The starting design was an antibody Fv directed at RelE, the toxin of a bacterial addiction module.

Target sequence: MLDIVQTPAFVKNYKKLQKKHYDVLKLKTVITHIVNRDEDILKTRYSDHALTGNWRGYRELHIEKNWLLVYIIIDKELTLVLIRTGSHDDIFKRNNHWQLF

Starting design: VH: EVQLLESGGGLVQPGGSLRLSCAASGFTSSNYLDSWVRQAPGKGLEWVSSINSRRGNTYYADSVKGRFTISRDNSKNTLYLQMNSLRAEDTAVYYCARQEAFKLDEKHSINVWGQGTTVTVSS VL: QAVLTQPASLSASPGASASLTCTLRSGISVGAQTVYWYQQKPGSPPQYLLRYFSDLLKQQGSGVPSRFSGSKDASANAGILLISGLQSEDEADYYCMIGPKTDAVFGGGTKLTVL

Predicted complex (target, then binder):
Amino acid sequence: MLDIVQTPAFVKNYKKLQKKHYDVLKLKTVITHIVNRDEDILKTRYSDHALTGNWRGYRELHIEKNWLLVYIIIDKELTLVLIRTGSHDDIFKRNNHWQLF
Amino acid sequence: EVQLLESGGGLVQPGGSLRLSCAASGFTSSNYLDSWVRQAPGKGLEWVSSINSRRGNTYYADSVKGRFTISRDNSKNTLYLQMNSLRAEDTAVYYCARQEAFKLDEKHSINVWGQGTTVTVSS
Amino acid sequence: QAVLTQPASLSASPGASASLTCTLRSGISVGAQTVYWYQQKPGSPPQYLLRYFSDLLKQQGSGVPSRFSGSKDASANAGILLISGLQSEDEADYYCMIGPKTDAVFGGGTKLTVL
């Protein structure tokens, strides 16, 4: 089992989703798949893929069509870092290149 | 007190085999990465192999793939490196190292090295 | 091209600061790496100093003085080890390490001389 770390941005995103009555159980389910390294499910059901450009080294998946999760696994699968979740515009449109945490 | 202690080094001819051991004691975390790192005489550090404690995933440097095998025996809390088809360039001091996962409360994560065991590959 | 580049040597005076760099080659972003730092004195095994992924995810080694710190310079694609208040016992070899994807790679090391 990976140890999970949540960034301040992710915590803020999560609270916003709860306030808007999103089904956060879907997010917990996807996090469980990441922790279990269910790569086929992540790829086929959630479109999990590597990011490029300023986000090189990070991964993104889709919980729903416009509900994304950005994450990274570091230290040879010791730690899962949850970076951001929400709409594409909320995650990428703001100028947050190196302020991921 | 935490400790890693390597053993099993020695003199071996090219093409020979050795098995290195690393006995671990005093650790309480179950989420860590164990590694073998070597240092040739007068040279820098070279990563050799790692194993993840929970998933059991193994990782190898290109220079040792197919010749070396990392493993663990959880009942003995011991890390192993089986080295086959040894070459002169494998001559080095071999260290084992353990790094524990990040924890947000920070003070309980451990990252330590053993004292090393010497492997000499010579005709 | 080497994956990590460290200057071979660096000199600084007692009481001054030394900034040791660990530059990653193009194609590997320092922002996605945990940068590890180790100190090695002659005849001894390496000792872990610290690791730095971000200000949230960093860890000082046990017994390592707070005058040792890690950071990153994103514009240079580099990890940084800062040693302030240099003391004669800080004279040693310093190695950085990263673990991209399925590998781990050490830099060539920097010999720090305190004059």

All structures and binding outcomes here were predicted from modelled interfaces, and none was measured. Numbering is sequential along each chain. Binder residues are labelled heavy or light, and all others belong to the target.

The design sat across target residues 72–78. Heavy Leu33 and Tyr59 lay against Lys76, heavy Ala101 and Phe102 covered Leu78 and Ile74, and heavy Arg54 and Arg55 formed salt bridges with Asp3 and Glu77. The light chain hydrogen-bonded to Asp75 and Lys76, while its CDR2 rested on Ile72, Val81 and Phe101. This design was the first template, meaning the best so far, from which each variant was made.

## Variant 1: light 56

Light Leu56, which grazed target Thr7, was mutated to Glu. Applied to the template, this mutation was predicted to favor binding, and it was carried forward. The glutamate packed against Pro8, and light Ser29 gained contact with Arg56. No salt bridge appeared, so the benefit may have come from altered seating.

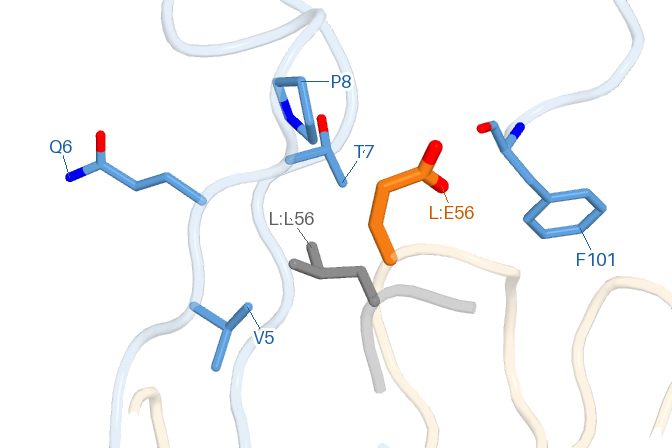
Light Leu56 to Glu near target Thr7 and Pro8, with the old side chain gray, the new one orange and target residues blue. These views use one predicted model apiece and draw its polar contacts as dashes; only those that persist from model to model count as bonds in the text.

## Variant 2: heavy 99, light 56

Heavy Gln99 to Leu was paired with light Glu56 to Leu. The glutamine had brushed Asp75 and Leu78, and the glutamate had rested on Pro8. This variant was predicted to bind far worse and was dropped. It could not be placed reliably on the target, leaving no contacts to explain the loss.

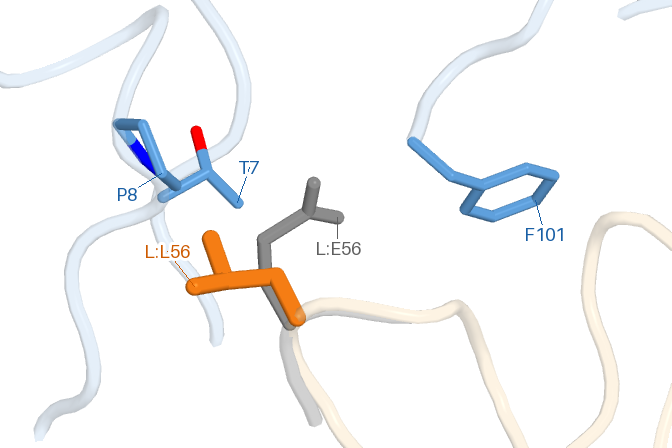
Light Glu56 to Leu, overlaid on the template's pose near target Thr7 and Pro8.

## Variant 3: heavy 54, light 102

The binder was altered by heavy Arg54 to Tyr, at the salt bridge to Asp3, and light Thr102 to Gln, on the fringe of Lys76. Its modelled grip loosened greatly, and the template stayed. No dependable pose emerged. Losing the charge pair was a plausible cause, although neither mutation was tested alone.

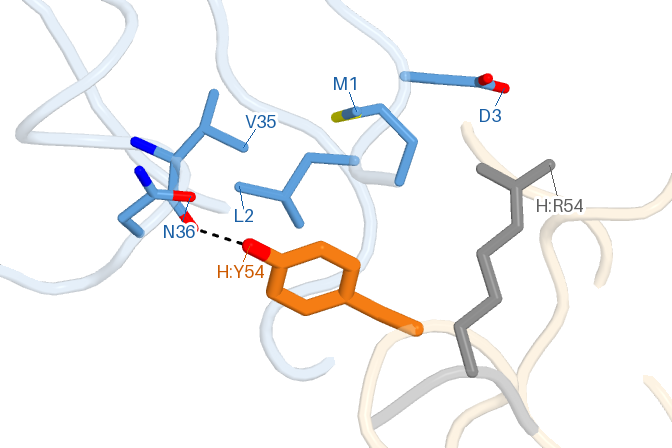
Heavy Arg54 to Tyr near target Met1 and Asp3.

## Variant 4: heavy 32, 33 and 55

Next came heavy Tyr32 to Ser, Leu33 to Ile and Arg55 to Gly. The tyrosine had skimmed Leu78, the leucine had covered Lys76 and Leu78, and the arginine had paired with Glu77 beside the like-charged Arg37. The prediction was sharply reduced binding, so none was kept. The pose was uncertain, but lost packing and charge pairing may have outweighed any relief from repulsion.

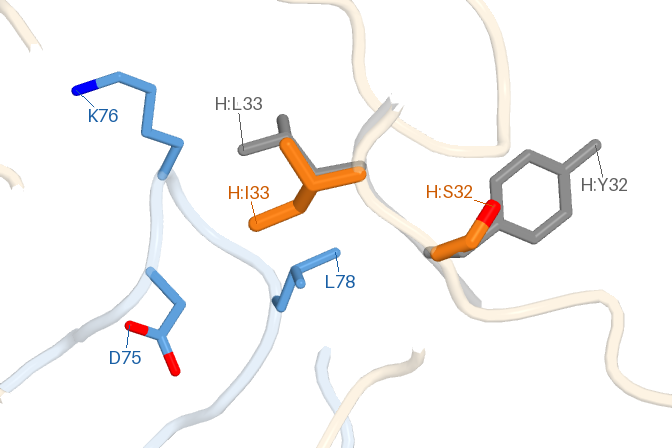
Heavy Leu33 to Ile and Tyr32 to Ser, overlaid on the template's pose near target Lys76 and Leu78.

## Variant 5: heavy 33 and 52, light 31

This variant combined heavy Leu33 to Asp, heavy Asn52 to Lys and light Gly31 to Trp. The leucine had packed against Lys76 and Leu78, the asparagine had bonded to the backbone of Lys76 and Glu77, and the glycine's backbone had bonded to Tyr58. In the model it looked like a far worse binder, and it was discarded. It found no convincing pose, perhaps because charged side chains suited neither the nonpolar patch nor the backbone site.

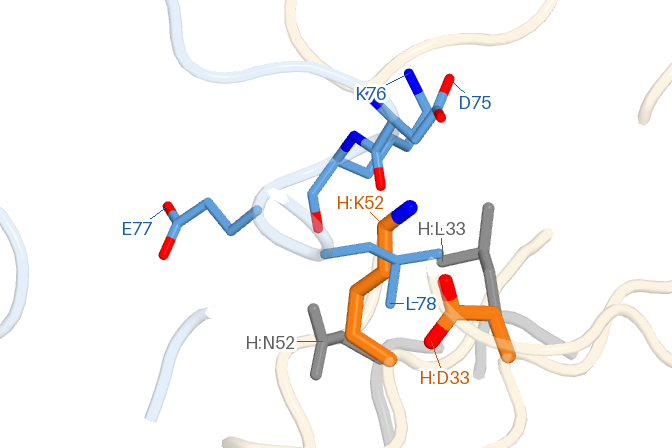
Heavy Asn52 to Lys and Leu33 to Asp, overlaid on the template's pose near target Lys76, Glu77 and Leu78.

## Variant 6: light 31

Light Gly31, with its backbone bond to Tyr58, was mutated to Tyr. This was predicted to disfavor binding and was not kept. The bond survived and the ring reached Trp98, but light Ser29 left Arg56 and light Lys101 lost its backbone bond to Lys76. Accommodating the ring may have shifted the light chain.

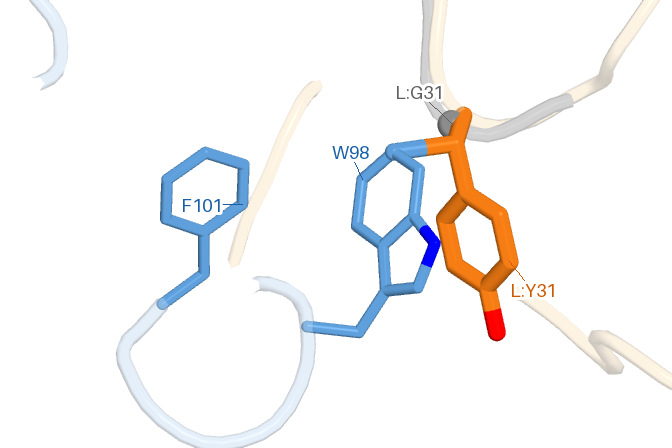
Light Gly31 to Tyr near target Trp98 and Phe101.

## Variant 7: light 99

Light Gly99, in marginal contact with Lys76, became Ser. The variant was predicted to bind worse, so the template stood. The serine still only grazed Lys76. Contacts formed elsewhere, including a salt bridge from light Arg51 to Asp75, but others with Gly57, Tyr58 and Pro8 disappeared, suggesting an unfavorable reseating.

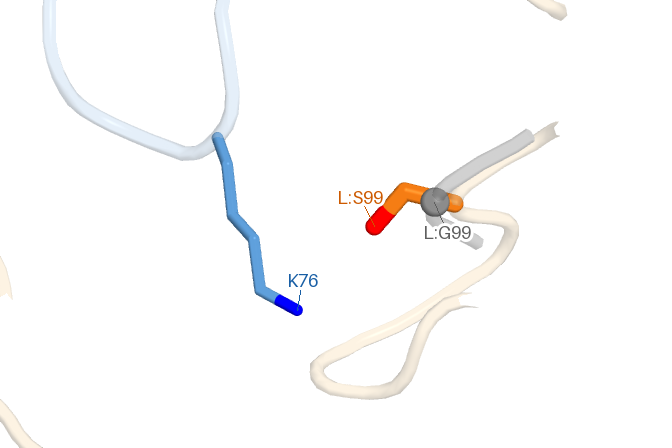
Light Gly99 to Ser near target Lys76, with the template overlaid on the new pose.

## Variant 8: heavy 99, light 99 and 102

The mutations were heavy Gln99 to Leu, light Gly99 to Ser and light Thr102 to Asp. The glutamine had brushed Asp75 and Leu78, and both light residues had brushed Lys76. The predicted grip stayed about as it was, and the template was retained. This time the serine hydrogen-bonded to Lys76, while the leucine and aspartate remained peripheral. Any gain from that bond may have been offset.

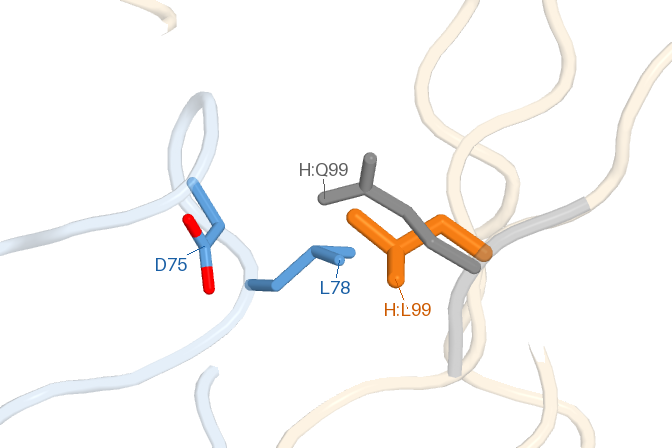
Heavy Gln99 to Leu near target Asp75 and Leu78.

## Variant 9: heavy 55 and 101, light 54

Heavy Arg55 to Asn, heavy Ala101 to Met and light Ser54 to Tyr replaced residues that had contacted Glu77 and Arg37, Leu78, and Phe101, respectively. The computed call was greatly reduced binding, and the variant was set aside. Without a reliable pose, a lost salt bridge and crowding by larger side chains were only possible explanations.

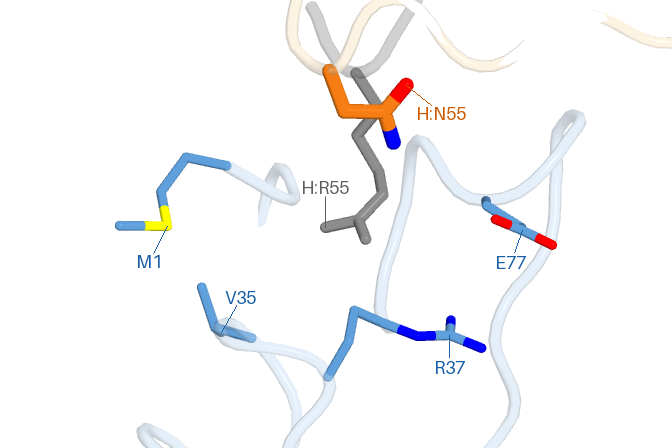
Heavy Arg55 to Asn near target Arg37 and Glu77.

## Variant 10: heavy 57

Heavy Asn57, which hydrogen-bonded to Glu77, was mutated to Lys. The modelled variant looked like a much worse binder than the template and was dropped. The lysine did form a salt bridge with Glu77, but heavy Asn52 lost its bond to that residue's backbone. A short, well-placed amide apparently suited this site better than a long, complementary charge.

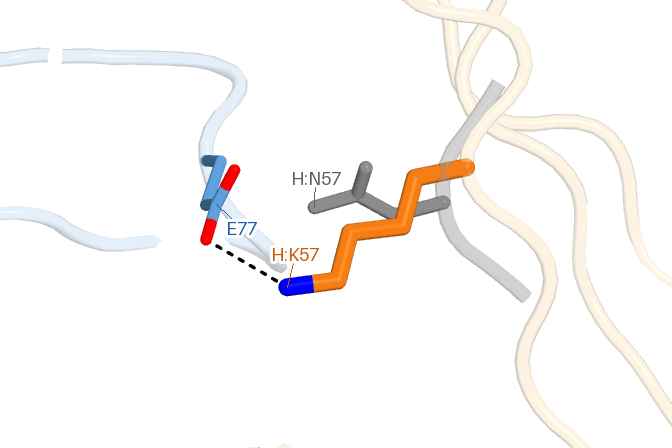
Heavy Asn57 to Lys beside target Glu77.

## Variant 11: heavy 99, light 29

Heavy Gln99, at the edge of Asp75 and Leu78, became Tyr, and light Ser29, against Arg56, became Glu. Together they were predicted to disfavor binding, and neither was kept. The tyrosine hydrogen-bonded to Asp75 and the glutamate formed a salt bridge with Arg56. However, heavy Asn52 lost its bonds to the backbone of Lys76 and Glu77, which may have cost more.

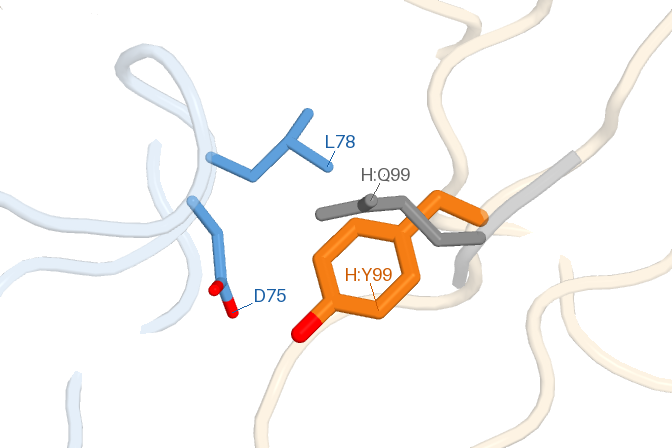
Heavy Gln99 to Tyr near target Asp75 and Leu78.

## Variant 12: heavy 106, light 99 and 101

Heavy Glu106 to Arg accompanied light Gly99 to Ser and light Lys101 to Pro. The glutamate had no steady target contact, the glycine had grazed Lys76, and the lysine's backbone had bonded to Lys76. This variant was predicted to bind better and became the template.

Light Ser99 and the backbone of light Pro100 now hydrogen-bonded to Lys76. Light Pro101 only skimmed it, and heavy Arg106 found no steady partner. Since the serine alone had fared worse, the new proline may have shaped the loop to present it, though an indirect effect of the arginine remained possible.

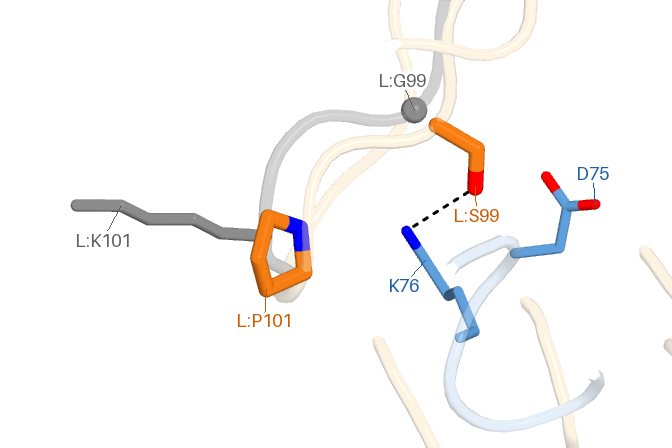
Light Gly99 to Ser and Lys101 to Pro near target Asp75 and Lys76.

## Variant 13: light 31 and 101

Light Gly31 to Gln and light Pro101 to Glu altered the backbone partner of Tyr58 and a loose neighbor of Lys76. The modelled grip was essentially unchanged, and the template stayed. The glutamine kept the backbone bond and reached Leu100, while the glutamate hardly engaged Lys76. Proline therefore seemed dispensable, at least in this combination.

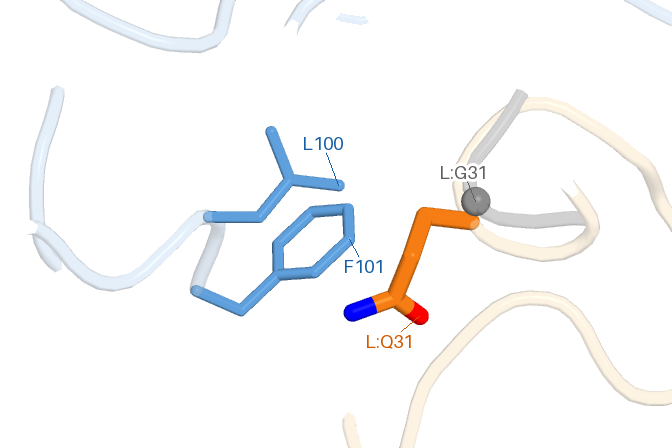
Light Gly31 to Gln near target Leu100 and Phe101.

## Variant 14: light 56 and 104

Light Glu56, against Pro8, returned to Leu, and light Ala104, scarcely touching Lys76, became Ser. The prediction was enhanced binding, and both mutations entered the template. The leucine lay on Thr7 and the serine hydrogen-bonded to Lys76. Light framework residues Lys72 and Ala74 met Trp98, while light Ser54 left Phe101. The hydroxyl was a plausible contributor, since leucine had earlier fared worse than glutamate, but its effect was not isolated.

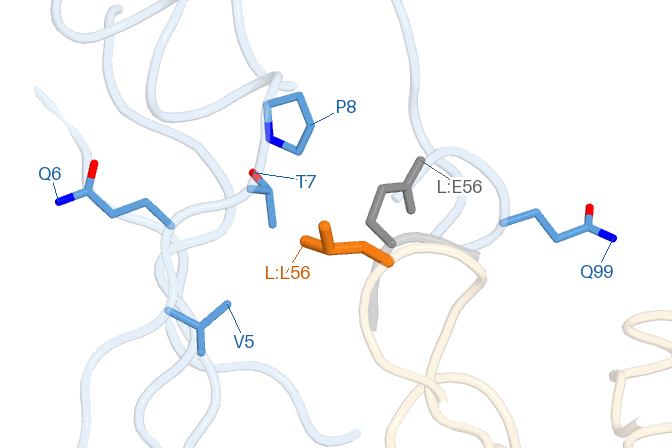
Light Glu56 to Leu near target Thr7 and Pro8.

## Variant 15: heavy 31, light 57

Heavy Asn31 to Tyr was combined with light Leu57 to Ile. The asparagine had bonded to Asp3 and the Leu78 backbone, and the leucine had covered Val5 and Val81. By prediction this looked like a worse binder, and it was not kept. The tyrosine packed against Asp3 without those bonds, the isoleucine lost Val81, and heavy Arg54 lost its salt bridge to Asp3. New packing probably failed to repay these losses.

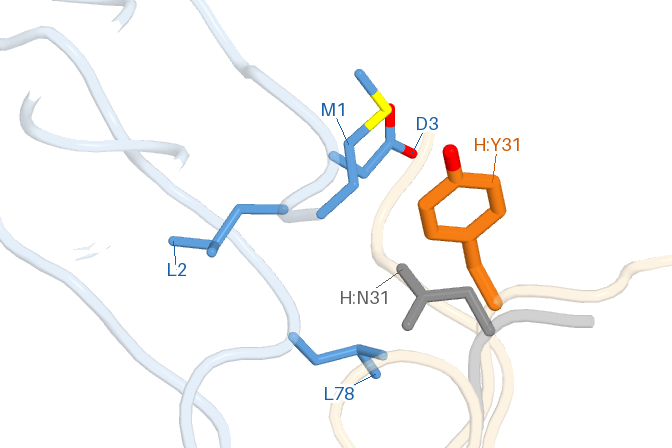
Heavy Asn31 to Tyr near target Asp3 and Leu78.

## The resulting design and the target's preferences

Variant 14 was the best overall, predicted to bind far better than the start. It carried heavy Glu106 to Arg and light Gly99 to Ser, Lys101 to Pro and Ala104 to Ser, with light position 56 back at Leu.

Final design: VH: EVQLLESGGGLVQPGGSLRLSCAASGFTSSNYLDSWVRQAPGKGLEWVSSINSRRGNTYYADSVKGRFTISRDNSKNTLYLQMNSLRAEDTAVYYCARQEAFKLDRKHSINVWGQGTTVTVSS VL: QAVLTQPASLSASPGASASLTCTLRSGISVGAQTVYWYQQKPGSPPQYLLRYFSDLLKQQGSGVPSRFSGSKDASANAGILLISGLQSEDEADYYCMISPPTDSVFGGGTKLTVL

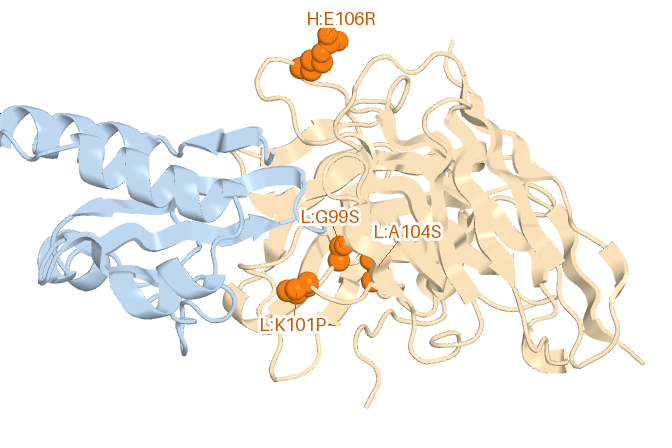
The final complex, with the target pale blue, the binder pale orange and side chains that differ from the start as orange spheres.

The predictions favored surrounding target Lys76 with neutral hydrogen-bond partners: small hydroxyls at light 99 and 104, and the backbone at light 100 and 103. Serine at light 99 succeeded only alongside other mutations. On the heavy chain, the favored designs kept short amides at 31, 52 and 57, and arginines at 54 and 55 facing Asp3 and Glu77. Nonpolar packing came from heavy Leu33, Ala101, Phe102 and Leu104 and from light Phe53 and Leu57.

The clearest things to avoid were lysine at heavy 57 and tyrosine at light 31, each unfavorable alone. Replacing heavy 31, 33, 52, 54 or 55 also fared poorly, though these were tested only in combinations. Added salt bridges or aromatic contacts did not improve predicted binding when existing bonds to the target backbone at residues 76–78 were lost.